# Nanobody variants against a YchJ-like protein

The target was the YchJ-like middle NTF2-like domain-containing protein from Bacteroidota.

Target sequence: MEKCPCGLPNSYEACCGVFHNSFKHAPTAALLMRSRYAAYVLGKIDYLWETTHVSTRHFHDKVSMKQWAEQSTWLQLQILEVGTQKVRFKAFYLDEKGQNQTHHEASNFVYEAGKWYYVDGIFL

Starting nanobody (numbered sequentially, not by an antibody scheme): EVQLVESGGGLVQPGGSLRLSCAASGFTISDYYMSWVRQAPGKGLEWIGRIKTTGNIAYNPSLKSLVTISRDNSKNTLYLQMNSLRAEDTATYYCARINFVYDTNVEEAFGYWGQGTTVTVSS

Computed backbone of the complex, before any changes:
């Protein structure tokens, strides 16, 4: 793959592929968020599950994650604000009917036992 | 250079079938989402469906019973099978590569299109 879907200029294999294939962990909340977006684009549902913090993981399920990832045609990621533990972003996609949609989220992350995890977010 | 070349259009009778092809060059077709779109004379663009890098396919619900998208990675070619064609399916059919864009307008995601192939369903 010539370009990583996360929007950084490297190939997928040298970028988010390193995280998705467990060669190393995303070193920042922003990189974790980018790698989770790339996981939605590429259907890496186990990665989404494993990077969701255990405190909130029970509010999610893999079937729903898979459904949204598969039904959506992902077009663009836009990073709006970056903090140490917070990232606000927009994801632009087509829904299953081919209509434009925007997912706007202010997401919270935690660093625990050497890994970053997605905790939750406010949907805007 | 990225190129998409549609073929297989032509005149077909109502109730007939037709398979369209989209030959891709300058990139690997399985590395991108690929889409079919059509435009009937005097009408706007209508999305038909798309295939993801994983092979997952979605269709416009209004067309789902009429079309099948497939991909042959060894030939770097996308296909659209159309069945039970009707006069309203008369259109120019385009394949498109969906680019992943960042820090720009989302409209640039549909950056590469073929010239189209015309299907005419005569009554």
């Amino acid at each position: 793959m010539e370009k990583c879907p996360c929007g950084l200029p490297n190939s997928y294999e040298a970028c988010c592929g390193v995280f998705h294939n467990s060669f190393k962990h995303a070193p920042t909340a922003a990189l974790l968020m980018r790698s989770r977006y790339a996981a939605y684009v590429l259907g890496k549902i186990d990665y989404l599950w494993e990077t969701t913090h255990v405190s909130t993981r029970h509010f999610h399920d893999k079937v729903s994650m898979k459904q949204w990832a598969e039904q959506s045609t992902w077009l663009q990621l836009q990073i709006l604000e970056v903090g140490t533990q917070k990232v606000r972003f927009k994801a632009f996609y087509l829904d299953e009917k081919g209509q434009n949609q925007t997912h706007h989220e202010a997401s919270n992350f935690v660093y625990e036992a050497g890994k970053w995890y997605y905790v939750d977010g406010i949907f805007l | 250079e990225v190129q998409l070349v549609e073929s297989g259009g032509g005149l077909v009778q109502p109730g007939g079938s037709l398979r369209l092809s989209c030959a891709a060059s300058g990139f690997t077709i399985s590395d991108y989402y690929m889409s079919w779109v059509r435009q009937a004379p005097g009408k706007g663009l209508e999305w038909i469906g798309r295939i993801k890098t994983t092979g997952n396919i979605a269709y416009n619900p209004s067309l789902k019973s009429l079309v099948t998208i497939s991909r042959d990675n060894s030939k770097n070619t996308l296909y659209l099978q159309m069945n039970s064609l009707r006069a309203e399916d008369t259109a120019t059919y385009y394949c498109a590569r969906i680019n992943f864009v960042y820090d720009t307008n989302v409209e640039e995601a549909f950056g590469y299109w073929g010239q189209g192939t015309t299907v005419t369903v005569s009554s």

All structures described here were modeled, and all binding outcomes are predictions drawn from them rather than measurements.

## The CDR loops and the target's helices

Trial 1 combined Arg50Tyr in CDR2 with Val106Ile in CDR3. Put simply, the pair made the binder stick less tightly in the prediction. Neither design had a reliable placement on the target, so contacts could not explain the difference. The starting sequence remained the template, the best design so far and the basis for the next variant.

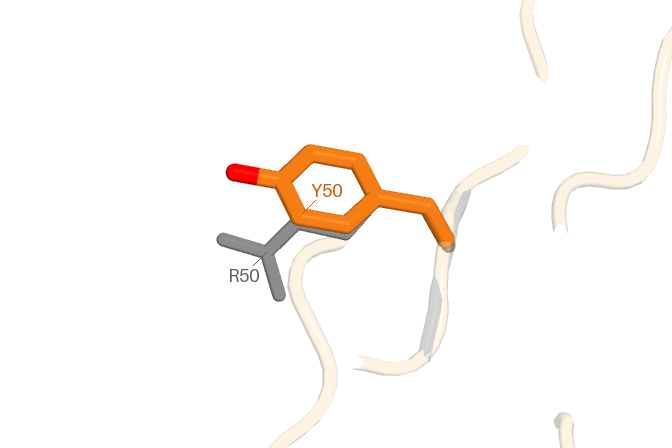
Arg50Tyr is shown with the old binder laid onto the new pose, the old side chain gray and the new orange, while target residues, otherwise blue, lie too far away to be drawn. In every panel, a dashed line is a polar contact in that particular model; the description keeps to bonds found in a majority of the models.

Trial 2, Asp31Tyr/Phe100Ile, was annotated as affinity-reducing in the model. It added an aromatic ring to CDR1 and removed one from CDR3. The docking was again too uncertain to interpret, and neither substitution was kept.

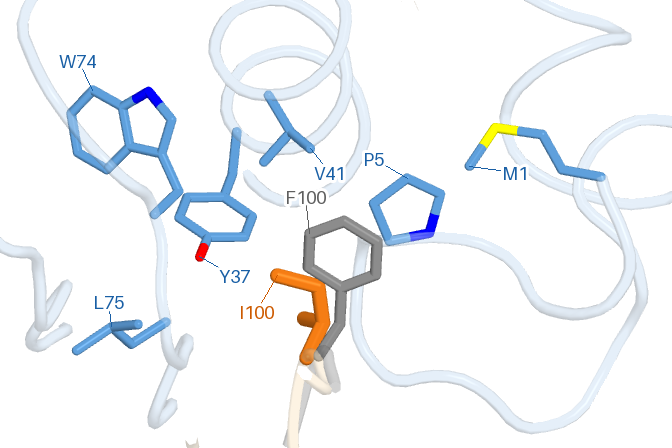
Phe100Ile is shown with target Met1, Pro5, Tyr37, Val41, Trp74 and Leu75.

In trial 3, the Thr53Asn variant's predicted affinity rose relative to the template. The binder now took a defined position, with Asn53 of CDR2 lightly touching the target's helical residues Val41 and Leu42. Asparagine lacks threonine's beta branch and carries its polar group farther out, which may suit this spot, although such light contact hardly explained the gain. This variant became the template.

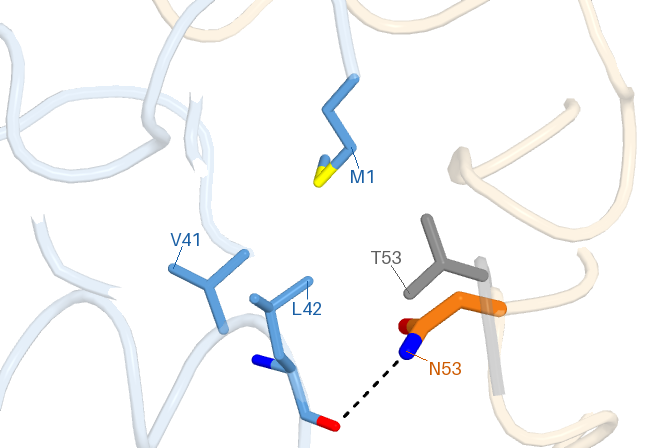
Thr53Asn is shown with target Met1, Val41 and Leu42.

Given Asn53His/Asn56Ser in trial 4, the model expected diminished binding. In the template's CDR2, Asn53 brushed target Val41 and Leu42, and Asn56 brushed target Glu70. With a ring at one position and a shorter side chain at the other, the binder could no longer be placed reliably. Both asparagines stayed.

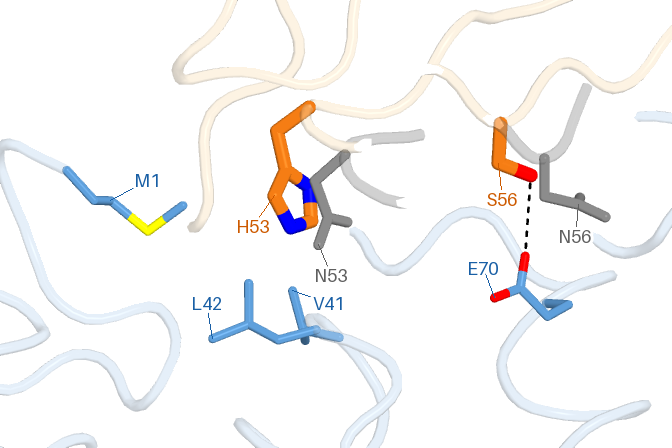
Asn53His/Asn56Ser is shown with target Met1, Val41, Leu42 and Glu70.

Trial 5, Arg50Tyr/Asn56Lys, made the binder stick far less tightly in the model. Binder Arg50 had hydrogen-bonded to the target's Glu70 backbone and to Thr73, against which it also lay. A rigid tyrosine probably could not reproduce that arrangement, though the lysine may have contributed to the loss. The variant had no settled binding mode and was dropped.

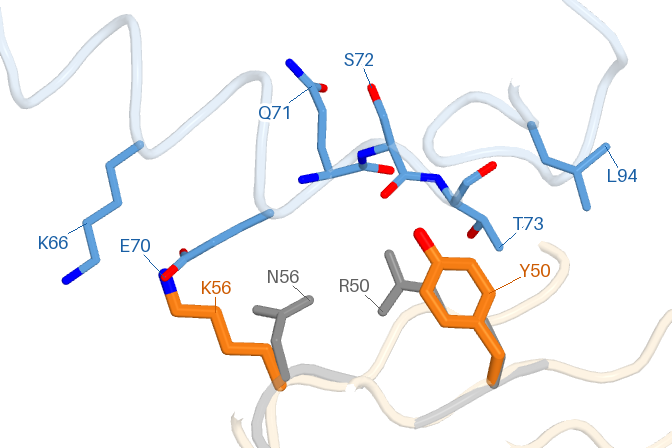
Arg50Tyr/Asn56Lys is laid onto the earlier design's pose, near target Lys66, Glu70, Gln71, Ser72, Thr73 and Leu94.

Trial 6, Phe110Tyr, was annotated as roughly neutral for predicted affinity. Either ring at this CDR3 position only grazed the target's strand residues Leu75 and Leu94, and the added hydroxyl found no hydrogen-bond partner on the target. The template kept Phe110.

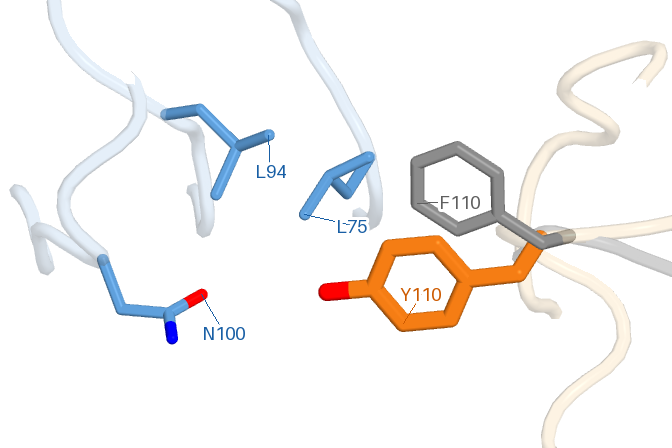
Phe110Tyr is shown with target Leu75, Leu94 and Asn100.

For the Asn53Trp variant of trial 7, predicted affinity fell sharply. Asparagine's light contact with target Val41 and Leu42 gave way to an uncertain docking. Those hydrophobic neighbors might seem to invite an indole, but the result suggested too little room for one. Asn53 was retained.

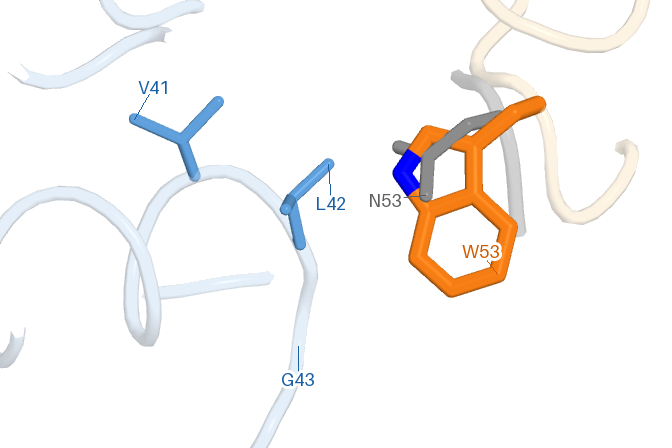
Asn53Trp is shown with target Val41, Leu42 and Gly43.

Given Asn53Asp/Phe100Met in trial 8, the model expected greatly diminished binding. Binder Phe100 had rested against target Pro5 and Val41, a surface that flexible methionine may cover less well. Aspartate meanwhile introduced a charge where Asn53 had met nonpolar side chains. Either change could explain why no credible complex formed, and neither was kept.

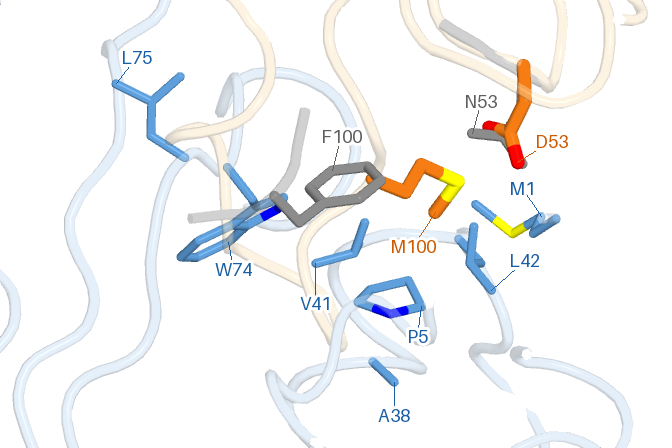
Asn53Asp/Phe100Met is laid onto the earlier design's pose, near target Met1, Pro5, Val41, Leu42, Trp74 and Leu75.

Trial 9 was Lys52His/Asn53Ser. Put simply, it left a much looser predicted grip. Lys52 in CDR2 had hydrogen-bonded to the backbone of target Ala69, Glu70 and Ser72, where a helix ends and exposed carbonyls can welcome an ammonium group. Histidine was probably too short to do the same, although its effect could not be separated from the serine's. The placement became unreliable, and the template stood.

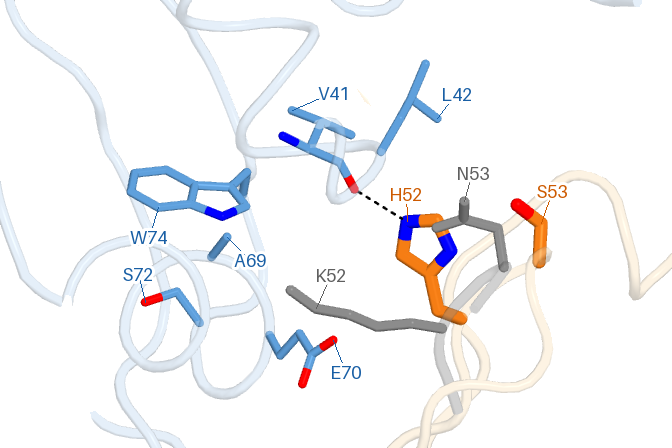
Lys52His/Asn53Ser is shown with target Val41, Leu42, Ala69, Glu70, Ser72 and Trp74.

## CDR1, CDR3 and the target's strands

Trial 10, Tyr32His/Asp103Gly, was annotated as affinity-enhancing in the model. In CDR1, Tyr32 had hydrogen-bonded to the backbone of target Glu2, whereas His32 made no lasting contact. In CDR3, Asp103 had grazed target Gln76, and Gly103 grazed Leu75 as well.

The surrounding contacts also shifted. Binder Thr104 settled against target Phe92, and binder Val106 against target Leu94. Binder Val101 gained a hydrogen bond from its backbone to target Gln76, but lost its packing there and its main-chain bond with target Leu75. Binder Tyr102 eased off target Lys3. Glycine's flexibility may have let CDR3 lie better along the strands, but neither substitution was tested alone. Both entered the template.

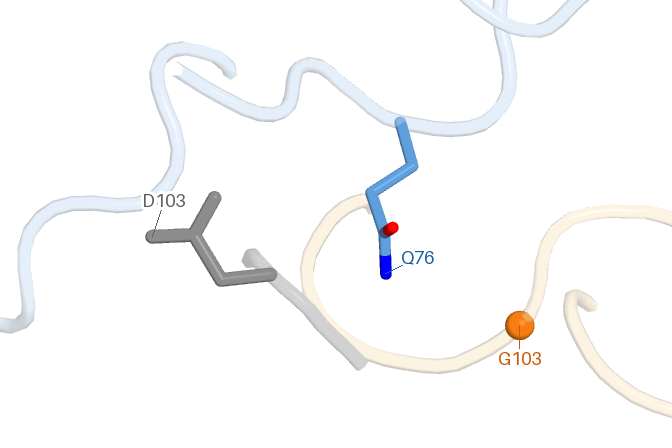
Asp103Gly is shown beside target Gln76, with the old binder laid onto the new pose.

For Asp31Ala/Tyr33Gly in trial 11, computed affinity fell far below the template's. Binder Asp31 had only skimmed target Met1, whereas Tyr33 had lain against target Val41, Thr73 and Trp74 and hydrogen-bonded to the Val41 backbone. Losing this bridge between helix and strand was the likelier cause, though it was not isolated. The variant had no dependable placement and was set aside.

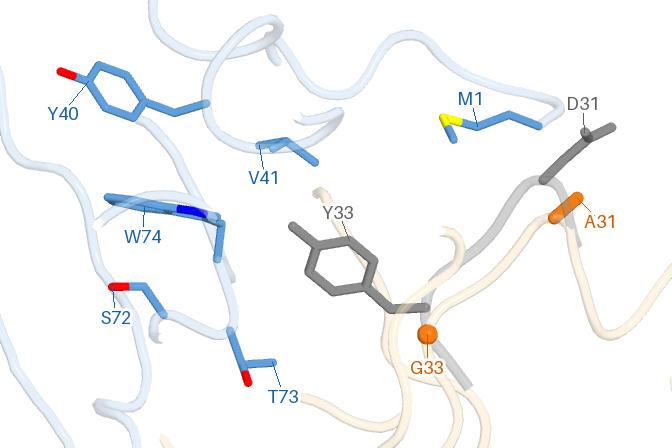
Asp31Ala/Tyr33Gly is shown with target Met1, Tyr40, Val41, Ser72, Thr73 and Trp74.

Given Asn53Val/Ala109Tyr in trial 12, the model expected much weaker binding. In the template, Asn53 now sat against target Leu42, and Ala109 of CDR3 against target Leu75. Valine brought back a beta branch like the original threonine's, while tyrosine may have crowded a spot suited to a methyl group. No clear docking remained to distinguish these explanations, and the pair was dropped.

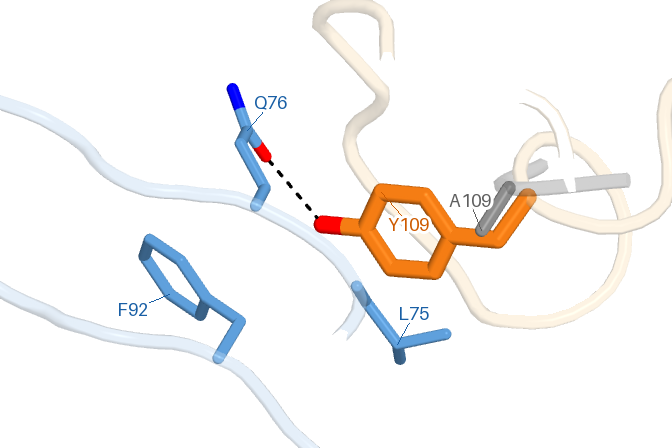
Ala109Tyr is shown with target Leu75, Gln76 and Phe92.

Trial 13, Val101Gly, made the binder stick more tightly in the prediction. This CDR3 residue kept its backbone hydrogen bond to target Gln76 and regained the main-chain bond with target Leu75. Valine had made the latter bond before trial 10, so glycine was not required for it, but may have eased the approach to the strand in this version of the loop. Gly101 joined the template.

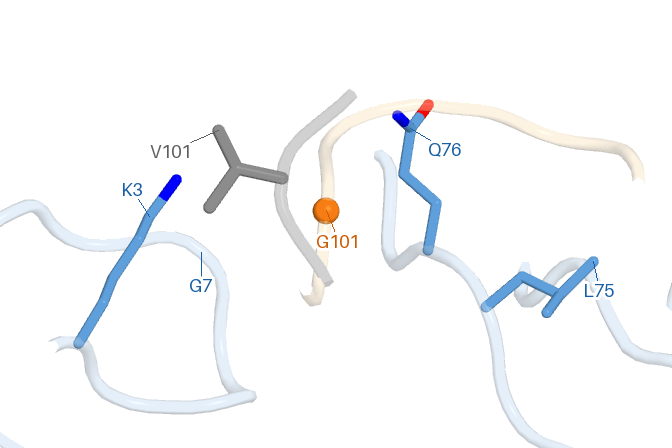
Val101Gly is shown with target Lys3, Gly7, Leu75 and Gln76.

## CDR2 and CDR3 around target Thr73 and Gln76

Trial 14, Arg50Gly, was annotated as strongly reducing predicted affinity. The arginine had hydrogen-bonded to the backbone of target Glu70 and Gln71, and had both bonded to and leaned on target Thr73. Glycine offered no side chain for any of this, which probably explained why the complex became ill-defined. Arg50 stayed.

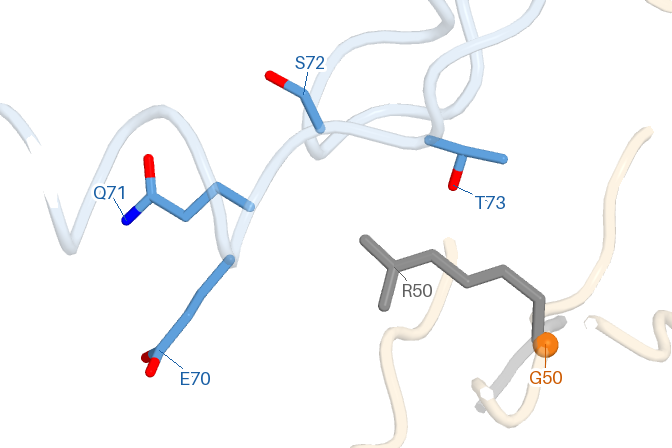
Arg50Gly is shown with target Glu70, Gln71, Ser72 and Thr73.

For the Tyr102Thr variant of trial 15, predicted affinity fell. Binder Tyr102 had made glancing contact with target Lys3 and Gln76, and the shorter threonine reached only Gln76. So small a change explained the decline poorly, and an effect on the shape of CDR3 was also possible. The template kept tyrosine.

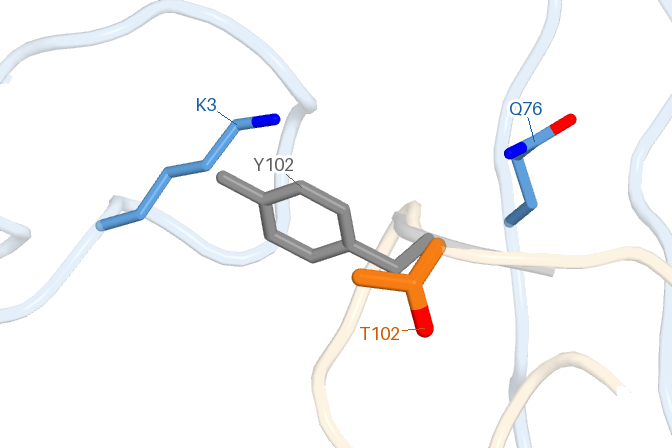
Tyr102Thr is shown with target Lys3 and Gln76.

Given Gly101Val/Val106Ile in trial 16, the model expected improved binding. The restored Val101 gave up the hydrogen bonds to target Leu75 and Gln76, merely brushing them along with Lys3, Cys4 and Gly7. Binder Ile106 lay against target Leu94 as valine had, and binder Phe110 came to rest on target Thr73.

This variant differed from the trial 10 design only by Val106Ile, which pointed to isoleucine as the useful change, perhaps because its extra carbon covered Leu94 more fully. Both substitutions were carried into the template.

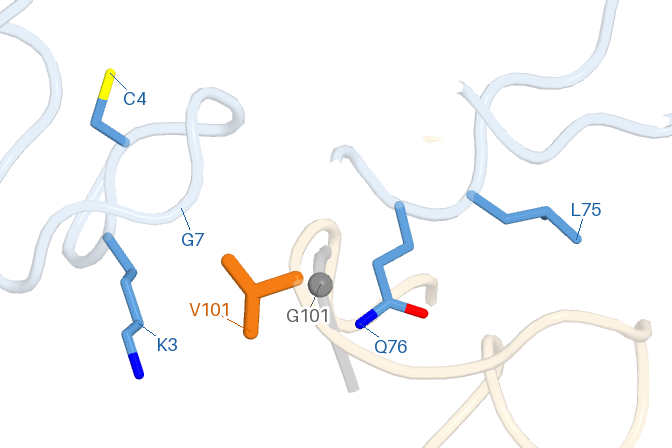
Gly101Val is shown with target Lys3, Cys4, Gly7, Leu75 and Gln76.

Trial 17 was Arg50His. Put simply, the binder was predicted to hold on far less tightly. Histidine preserved the hydrogen bond and packing with target Thr73 but lost the bonds to the Glu70 and Gln71 backbone, and binder Phe110 slipped off Thr73. New contact between framework Trp47 and target Leu94, and a hydrogen bond from the binder's Ile106 backbone to target Asn100, did not compensate. Arginine's reach and charge at the helix end appeared to be what mattered, and it was retained.

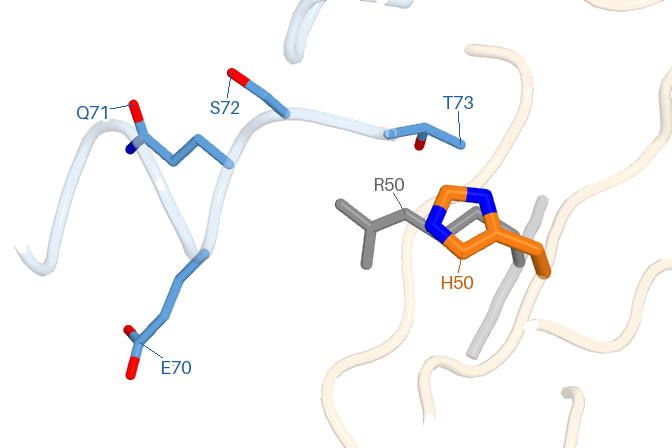
Arg50His is shown with target Glu70, Gln71, Ser72 and Thr73.

Trial 18, Gly103Ser/Thr104Pro, was annotated as strongly affinity-reducing in the model. The backbone of binder Gly103 had hydrogen-bonded to target Gln76, while Thr104 rested on target Phe92. Both substitutions restrict backbone angles, so either could have disrupted this stretch of CDR3. The variant could not be docked with confidence and was not kept.

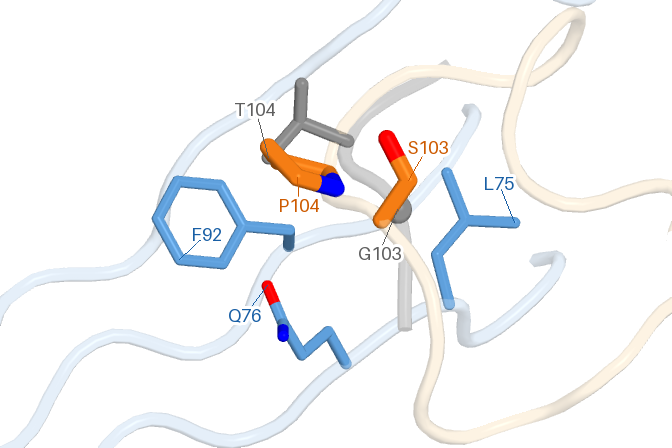
Gly103Ser/Thr104Pro is shown with target Leu75, Gln76 and Phe92.

## The whole interface

The best design overall came from trial 16. It carried Tyr32His/Thr53Asn/Asp103Gly/Val106Ile, had a confidently modeled interface, and was predicted to bind far better than the start.

Final sequence: EVQLVESGGGLVQPGGSLRLSCAASGFTISDHYMSWVRQAPGKGLEWIGRIKNTGNIAYNPSLKSLVTISRDNSKNTLYLQMNSLRAEDTATYYCARINFVYGTNIEEAFGYWGQGTTVTVSS

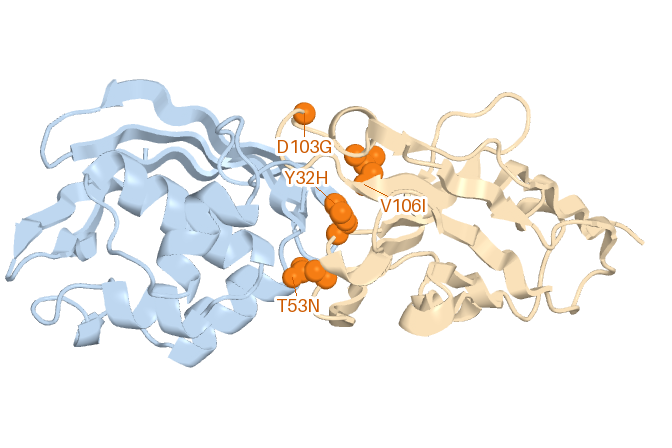
The final complex is shown with the target pale blue, the binder pale orange and the side chains that differ from the start as orange spheres.

The predictions favor a CDR2 that offers hydrogen bonds to the target's backbone. Long, positive Arg50 and Lys52 serve the helix end spanning target Ala69 to Ser72, with the clearest evidence for arginine. Position 53 favors asparagine, a compact neutral amide, which in the final model lay against target Leu42 and bonded to its backbone. Aromatic Tyr33 and Phe100 both cover target Val41 and appear worth keeping, though each was changed only in a pair.

Along the target's strands, the predictions favor a pliable CDR3 with modest side chains: binder Gly103 at target Gln76, Thr104 on Phe92, hydrophobic Ile106 on Leu94 and small Ala109 on Leu75. Binder position 101 can accommodate glycine or valine, and 110 phenylalanine or tyrosine. The models argue against shortening Arg50, putting a bulky ring at 53 or trading Tyr102 for threonine. On the less direct evidence of paired substitutions, they also discourage shortening Lys52, removing the rings at 33 and 100, enlarging Ala109 or stiffening the loop at 103 and 104.